# Designing a nanobody against a YacL family protein

The target is a YacL family protein from Thalassotalea, or possibly one domain of it.

Target sequence: MEYQFSHDTTSGNFRAKFNTEHQVFGQWLETEIGSNQANLSKVLKMLDGVAHTHQQDIKYVGHQYTLVLSNEDAIIALNASLEGEEMSENLAEQALEFDETESAMCGIDDFHQLMLAWANFLTK

The site is helical, spanning target residues Gln37 to His52 and Asp109 to Thr123.

Starting nanobody: QVQLQESGGGLVQPGGSLRLSCAASGTNSSVDSMGWYRQAPGKERELVASIYPGGILVYAESVEGRFTISRDNVKNTLYLQMNSLKPEDTAMYYCRDHSTFSWGQGTQVTVSS

Modelled complex:
């Protein structure tokens, strides 16, 4: 998973550009998290909670995207693509059902690194 | 390469206090996020508290209001102040560097009357 962050000082927007396979992570970061500290803190708390447990997956349902975390994976999918469907315990199988414009998946440690990188980027 | 060394564990009575330290060395200078985890016998390792860039603090519900995480960037040391200790806080306590996935070797905390 490869990404680059930037701050568009003209619009005031924070940008996150990813490789094609993971572009949904960029859209989710920009639209659901941005520079909102409350949302960022909630995701970081979820990450700390799942990484070392056998508990069921934890969901963060945003306006356009849903994040699903397990102890192994992070999955983001468009809410529109999830209409009429149920999230299963097999997150990897769900990611394979959608194309790369509708969902993306990475390992939980890679997602944790992404969120750290975003948090650090926002302090600059 | 970050190396982590915990200290400050010990035996304490219920209601007592301890302060754990985690010295980070071998360093890439900017330890941007770290946390404390614990593992009791027969249980999985669990989050206790984390600190993140921008001053973001995360606590497990079971310790919120009793434990305080902090960091000294000059000494490159993470702290956990543990107050109002309970027998269920008995565990091996580990510090973790979230950016490198490094763990310390742990320090034992035992809360017993």
């Amino acid at each position: 998973m490869e990404y680059q962050f930037s701050h568009d000082t003209t619009s005031g927007n924070f940008r996150a550009k990813f490789n094609t396979e993971h572009q949904v992570f960029g859209q989710w970061l920009e639209t659901e998290i941005g520079s909102n500290q409350a949302n960022l803190s909630k995701v970081l708390k979820m990450l700390d909670g799942v990484a070392h447990t056998h508990q069921q997956d934890i969901k963060y349902v945003g306006h356009q995207y849903t994040l699903v975390l397990s102890n192994e994976d992070a999955i983001i999918a468009l809410n529109a693509s999830l209409e009429g469907e149920e999230m299963s315990e097999n997150l990897a199988e769900q990611a394979l059902e959608f194309d790369e414009t509708e969902s993306a998946m990475c390992g939980i440690d890679d997602f944790h690194q992404l969120m750290l990188a975003w948090a650090n980027f926002l302090t600059k | 390469q970050v190396q982590l060394q915990e200290s400050g564990g010990g035996l304490v009575q219920p209601g007592g206090s301890l302060r754990l330290s985690c010295a980070a060395s071998g360093t890439n200078s900017s330890v941007d996020s770290m946390g404390w985890y614990r593992q009791a016998p027969g249980k999985e390792r669990e989050l206790v508290a984390s600190i993140y860039p921008g001053g973001i603090l995360v606590y497990a519900e079971s310790v919120e209001g009793r434990f305080t995480i902090s960091r000294d960037n000059v000494k490159n040391t993470l702290y956990l102040q543990m107050n109002s200790l309970k027998p269920e806080d008995t565990a091996m306590y580990y510090c973790r560097d979230h950016s490198t996935f490094s763990w310390g070797q742990g320090t034992q905390v035992t809360v017993s009357s």

All structures and outcomes here are computed, not measured. Numbering is sequential along each chain, not by an antibody scheme. Mutations always refer to the binder, and each variant is made from the best design so far, the incumbent.

## CDR1 and CDR3

Problem: Ser33 grazes target Leu116. Assume Ser33Val is introduced. Is binding predicted to drop?

Solution: No, it is predicted to stay about level. Valine packs against Leu116 and contacts form elsewhere, without evident benefit. The starting design remains the incumbent.

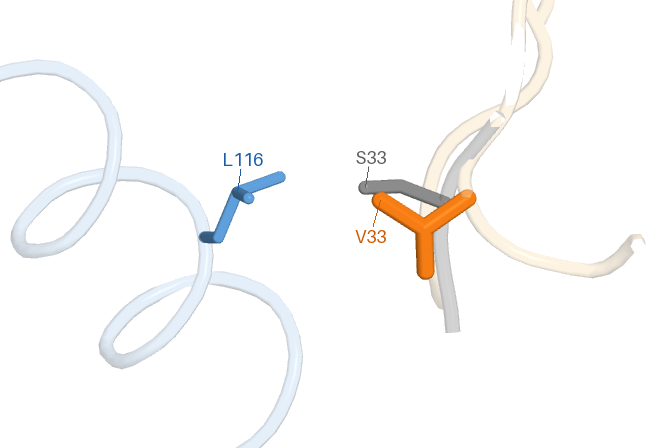
Ser33Val beside target Leu116, with the old side chain gray, the new one orange and the target blue. Only one of the repeated predictions is pictured each time, with dashes for its possible hydrogen bonds; the discussion ignores those that don't recur across predictions.

Problem: Arg96 brushes target His52, Asp109 and His112. Ser99's backbone hydrogen-bonds to target Gln113, and Phe101 rests on target Asp109 and Gln113. Is Arg96Tyr + Ser99Asn + Phe101Tyr predicted to bind better, worse or the same?

Solution: About the same, so the incumbent stays. Tyr96 hydrogen-bonds to target His52, and Tyr101 to Gln113 and the Asp109 backbone. Asn99 loses its bond, which may offset these gains.

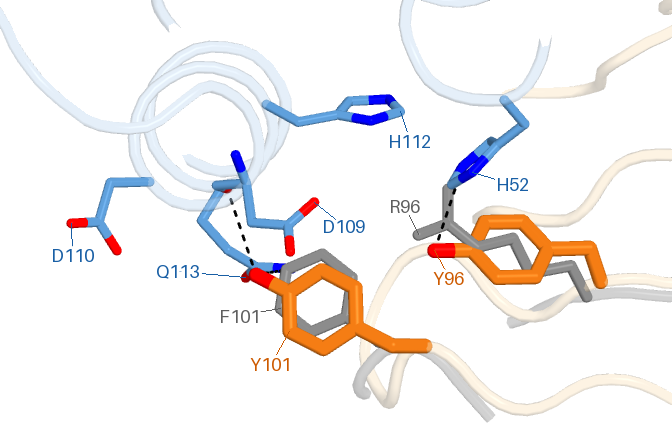
Phe101Tyr + Arg96Tyr with target His52, Asp109, His112 and Gln113.

## Where CDR2 and CDR3 meet the helices

Problem: Pro53 lies against target Ala119 and Asn120, while Ser99 and Phe101 both reach target Gln113. What verdict describes the predicted effect of Pro53Leu + Ser99Gln + Phe101Met?

Solution: Decline, and a large one. No reliable binding arrangement emerges, and the cause cannot be assigned to one mutation.

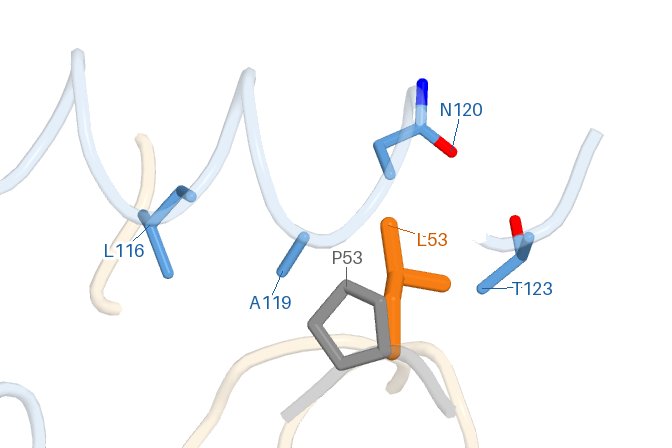
Pro53Leu with target Leu116, Ala119 and Asn120.

Problem: Ser50 hydrogen-bonds to target Asp48, and Arg96 and Phe101 adjoin target Asp109. Would Ser50Glu + Arg96Ser + Phe101Lys beat the incumbent in predicted binding?

Solution: Probably not; it falls far short, with no dependable placement. Glutamate may repel the likewise negative Asp48, though the other mutations could contribute.

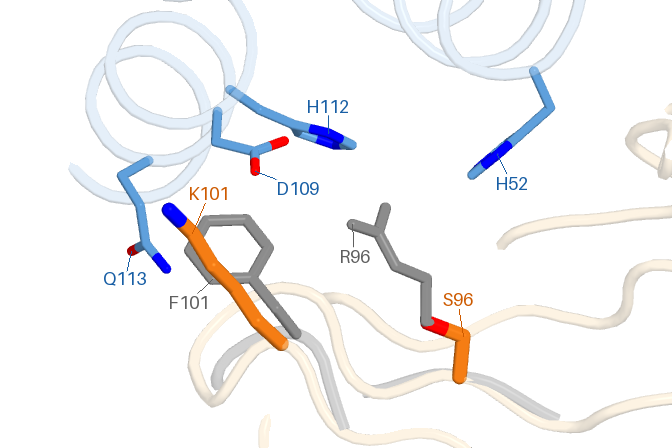
Phe101Lys + Arg96Ser laid onto the incumbent's pose, near target Asp109, His112 and Gln113.

Problem: Asp32 has no lasting target contact, while Ser99 and Phe101 meet target Gln113. With Asp32Leu + Ser99Arg + Phe101Leu, is binding predicted to drop?

Solution: No, the prediction is about level, and the incumbent stays. Leu32 makes no stable contact, Arg99 leans on target Leu116, and Leu101 keeps only Asp109. Position 101 apparently does not require a ring.

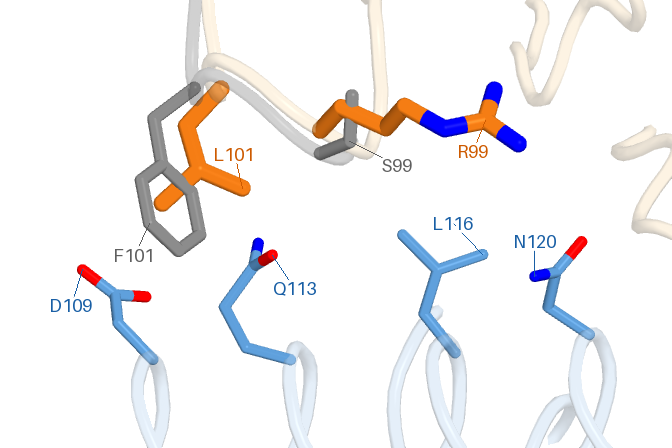
Phe101Leu + Ser99Arg with target Asp109, Gln113 and Leu116.

Problem: Tyr52 packs against target Leu44, Asp48 and Leu116 and hydrogen-bonds to Asp48 and His112. Pro53 meets target Ala119 and Asn120, and His98 meets target His112 and Leu116. How does Tyr52Ser + Pro53Ala + His98Tyr compare in predicted binding?

Solution: Far worse, without a credible complex. Losing Tyr52 is a plausible cause, since serine is too short to bridge both parts of the site.

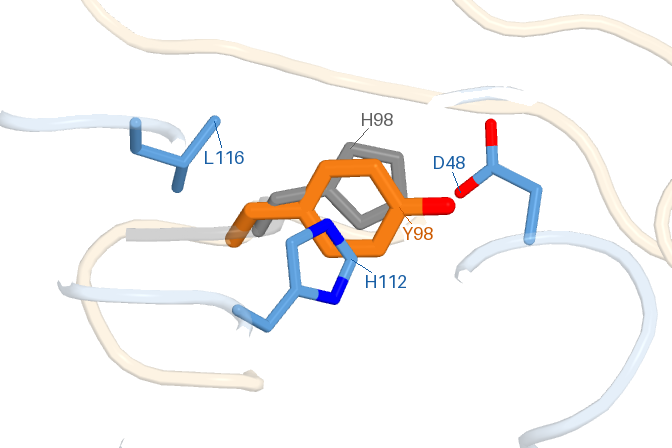
His98Tyr laid onto the incumbent's pose, near target Asp48, His112 and Leu116.

Problem: Ile56 nestles against target Leu40, Ser41 and Leu44. What is the predicted consequence of Ile56Val?

Solution: Decline, a steep one, leaving the binder's placement uncertain. Valine is just one carbon smaller, suggesting that this hydrophobic patch needs isoleucine's full reach.

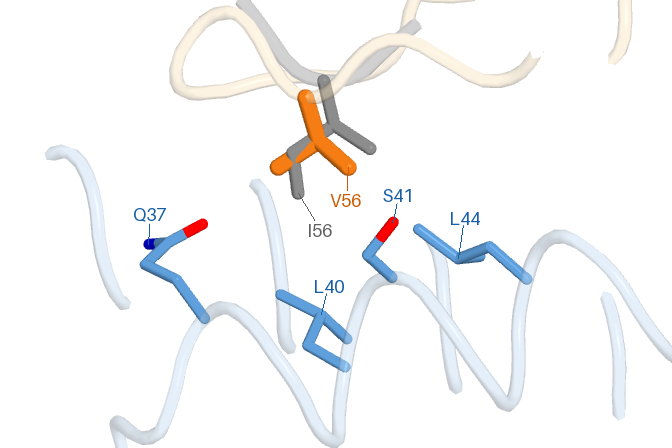
Ile56Val with target Leu40, Ser41 and Leu44.

Problem: Pro53 contacts target Ala119 and Asn120, and Arg96 and Phe101 border target Asp109. Would Pro53Met + Arg96Asp + Phe101Ile be expected to outbind the incumbent?

Solution: Probably not; it falls well short and docks unconvincingly. Methionine may crowd the helix, or Asp96 may repel target Asp109.

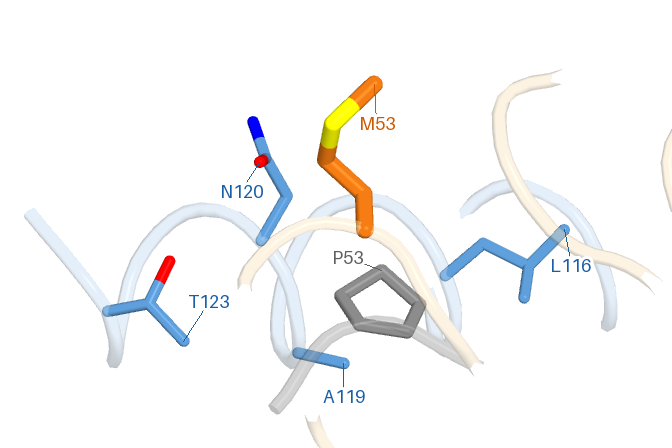
Pro53Met with target Leu116, Ala119 and Asn120.

## The CDR2 loop

Problem: Asp32 is free of the target, while Tyr52 and Ile56 both cover target Leu44. Assume Asp32Trp + Tyr52Lys + Ile56Asn. Is binding predicted to drop?

Solution: Yes, it is predicted to drop sharply, with no trustworthy arrangement. Charged and polar side chains probably suit this leucine-rich surface poorly.

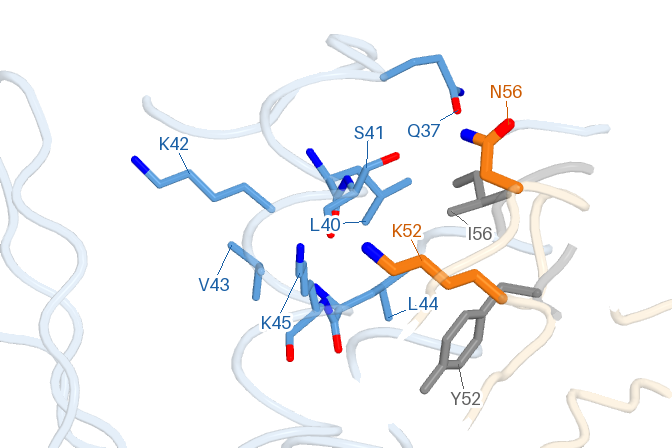
Tyr52Lys + Ile56Asn laid onto the incumbent's pose, near target Leu40, Ser41 and Leu44.

Problem: Tyr52 combines leucine packing with hydrogen bonds to target Asp48 and His112. Is Tyr52Leu better, worse or the same in predicted binding?

Solution: Much worse, with no settled pose. Leucine lacks both ring and hydroxyl, so hydrophobic character alone appears insufficient.

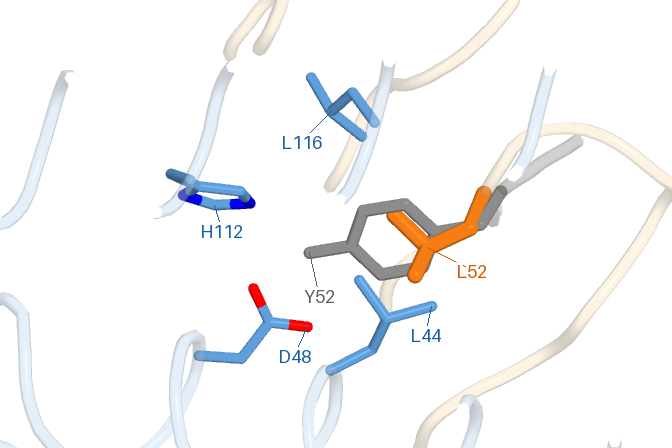
Tyr52Leu laid onto the incumbent's pose, near target Leu44, Asp48, His112 and Leu116.

Problem: Pro53 sits on target Ala119 and Asn120. Which word describes the predicted effect of Pro53Leu alone?

Solution: Decline, again large and without a reliable complex. Leucine may be too bulky this close to the helix. This mutation could by itself explain the earlier result for Pro53Leu + Ser99Gln + Phe101Met.

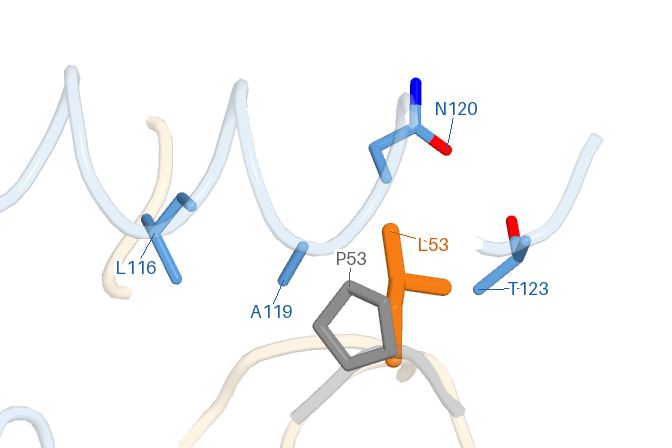
Pro53Leu with target Ala119, Asn120 and Thr123.

Problem: Val58 rests against target Lys45. Would Val58Ile beat the incumbent in predicted binding?

Solution: Most likely, yes, and it becomes the incumbent. Isoleucine keeps Lys45 and also reaches target Leu44, so its extra carbon probably extends the hydrophobic packing.

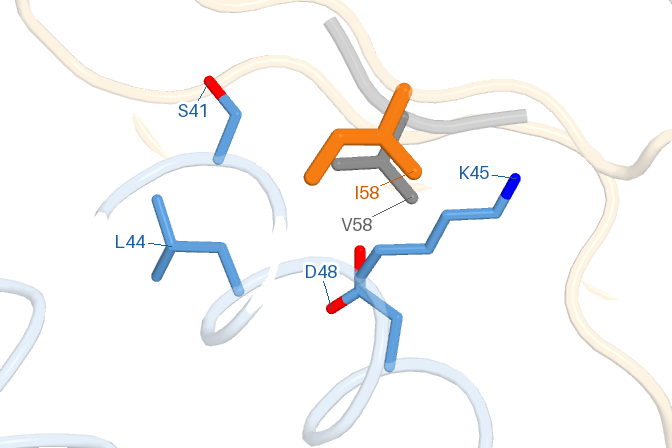
Val58Ile with target Leu44, Lys45 and Asp48.

Problem: Tyr52, Ile56 and Ile58 now all touch target Leu44. With Tyr52Trp + Ile56Phe + Ile58Gly, is binding predicted to drop?

Solution: Yes, heavily, and the predicted placement is unreliable. The larger rings may not fit, while glycine offers no side chain; these effects cannot be separated.

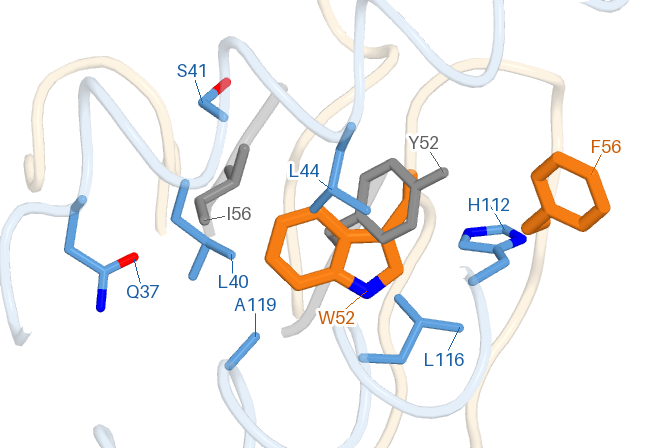
Tyr52Trp + Ile56Phe with target Leu40, Leu44, His112 and Leu116.

Problem: Ser50 hydrogen-bonds to target Asp48. Is Ser50Val predicted to be better, worse or the same?

Solution: Worse. Valine only skims Asp48, and binder Tyr52 loses its packing on target Leu116. The carboxylate probably needs the hydroxyl partner that valine cannot supply.

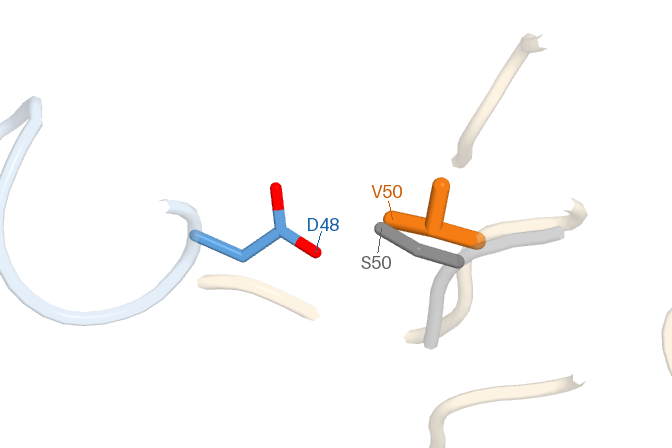
Ser50Val beside target Asp48.

## The rim of the interface

Problem: Tyr59 grazes target Lys45, and Arg96 grazes target Asp109 and His112. In this incumbent, Phe101 covers target Asp109, His112 and Gln113. What is predicted for Tyr59Arg + Arg96Ser + Phe101Ser?

Solution: Decline, by a wide margin. Arg59 still just brushes Lys45, and neither serine holds a contact. The lost CDR3 coverage probably outweighs a new hydrogen bond from binder Tyr37 to target Asp48.

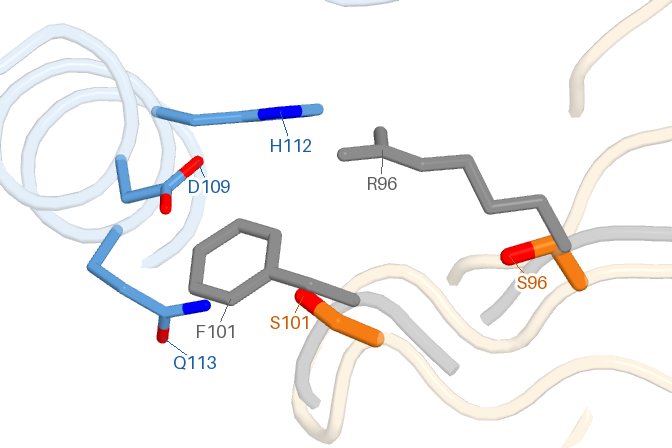
Phe101Ser + Arg96Ser with target Asp109, His112 and Gln113.

Problem: Gly54 scarcely reaches target Thr123, Ile58 lies on target Leu44 and Lys45, and His98 meets target His112. Would Gly54Leu + Ile58Ser + His98Tyr be predicted to beat the incumbent?

Solution: Most likely, yes, and all three mutations carry forward. Leu54 packs against target Gln37, Leu122 and Thr123, and Ser58 trades its packing for a hydrogen bond to target Asp48. Tyr98 keeps His112 and bonds through its backbone to target Gln113. Any of these could contribute.

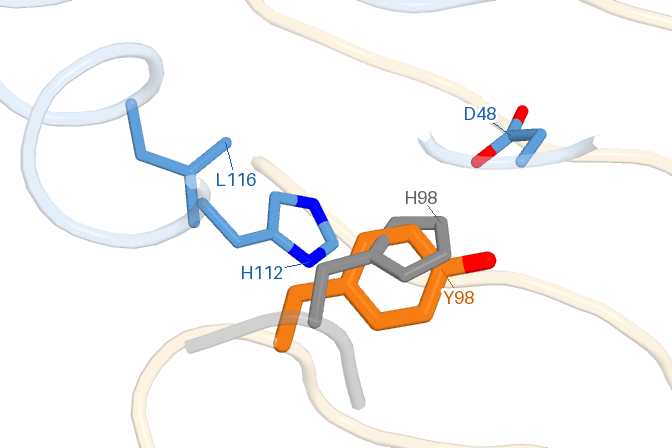
His98Tyr with target Asp48, His112 and Leu116.

Problem: Pro53 now touches target Ala119, Ser99 skims target Gln113 and Leu116, and Phe101 covers target Asp109, His112 and Gln113. Assume Pro53Ala + Ser99Arg + Phe101Arg. Is binding predicted to drop?

Solution: No, it is predicted to rise, making this the incumbent. Ala53 keeps Ala119, Arg99 remains marginal, and Arg101 retains only Asp109. These contacts do not explain the gain, though attraction between arginine and aspartate may help.

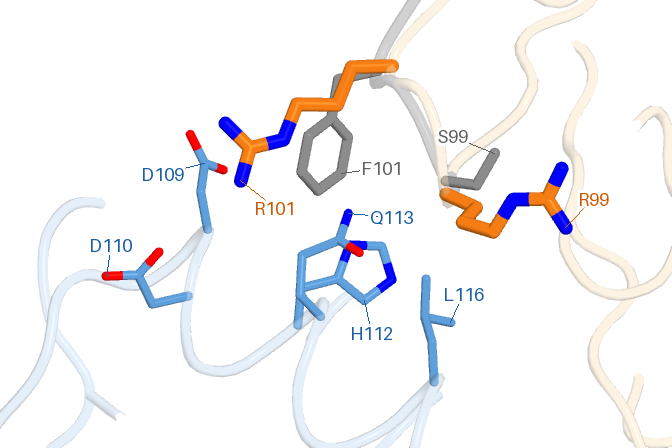
Phe101Arg + Ser99Arg with target Asp109, Asp110, Gln113 and Leu116.

## What the target asks of a binder

The best design differs from the start by Pro53Ala + Gly54Leu + Val58Ser + His98Tyr + Ser99Arg + Phe101Arg. It is predicted to bind far better, with a confidently modelled interface.

Final nanobody: QVQLQESGGGLVQPGGSLRLSCAASGTNSSVDSMGWYRQAPGKERELVASIYALGILSYAESVEGRFTISRDNVKNTLYLQMNSLKPEDTAMYYCRDYRTRSWGQGTQVTVSS

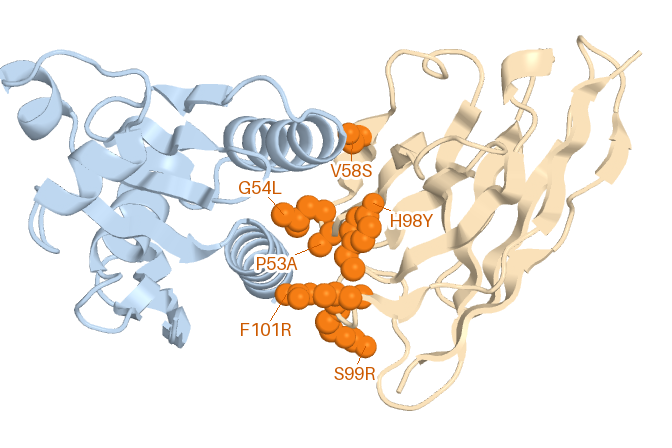
The final complex, with the target pale blue, the binder pale orange and the changed side chains as orange spheres.

The predictions favor an interface carried by CDR2. Binder Tyr52 bridges the site with its ring and hydroxyl, Ile56 covers target Leu40 and Leu44, and Ser50 gives target Asp48 a hydrogen-bond partner. Position 53 suits a compact proline or alanine. Position 58 accepts isoleucine for packing or, alongside other mutations, serine for another bond to Asp48.

Leu54, reaching target Leu122, and Tyr98, against target His112, are favored as members of a group. CDR3 is more permissive: position 101 can hold phenylalanine, tyrosine, leucine or arginine beside target Asp109.

The predictions argue against replacing binder Tyr52, shortening Ile56, adding bulk at 53 or removing the hydroxyl at 50. Shrinking both 96 and 101 to serine also looks risky, though it is only seen together with another mutation.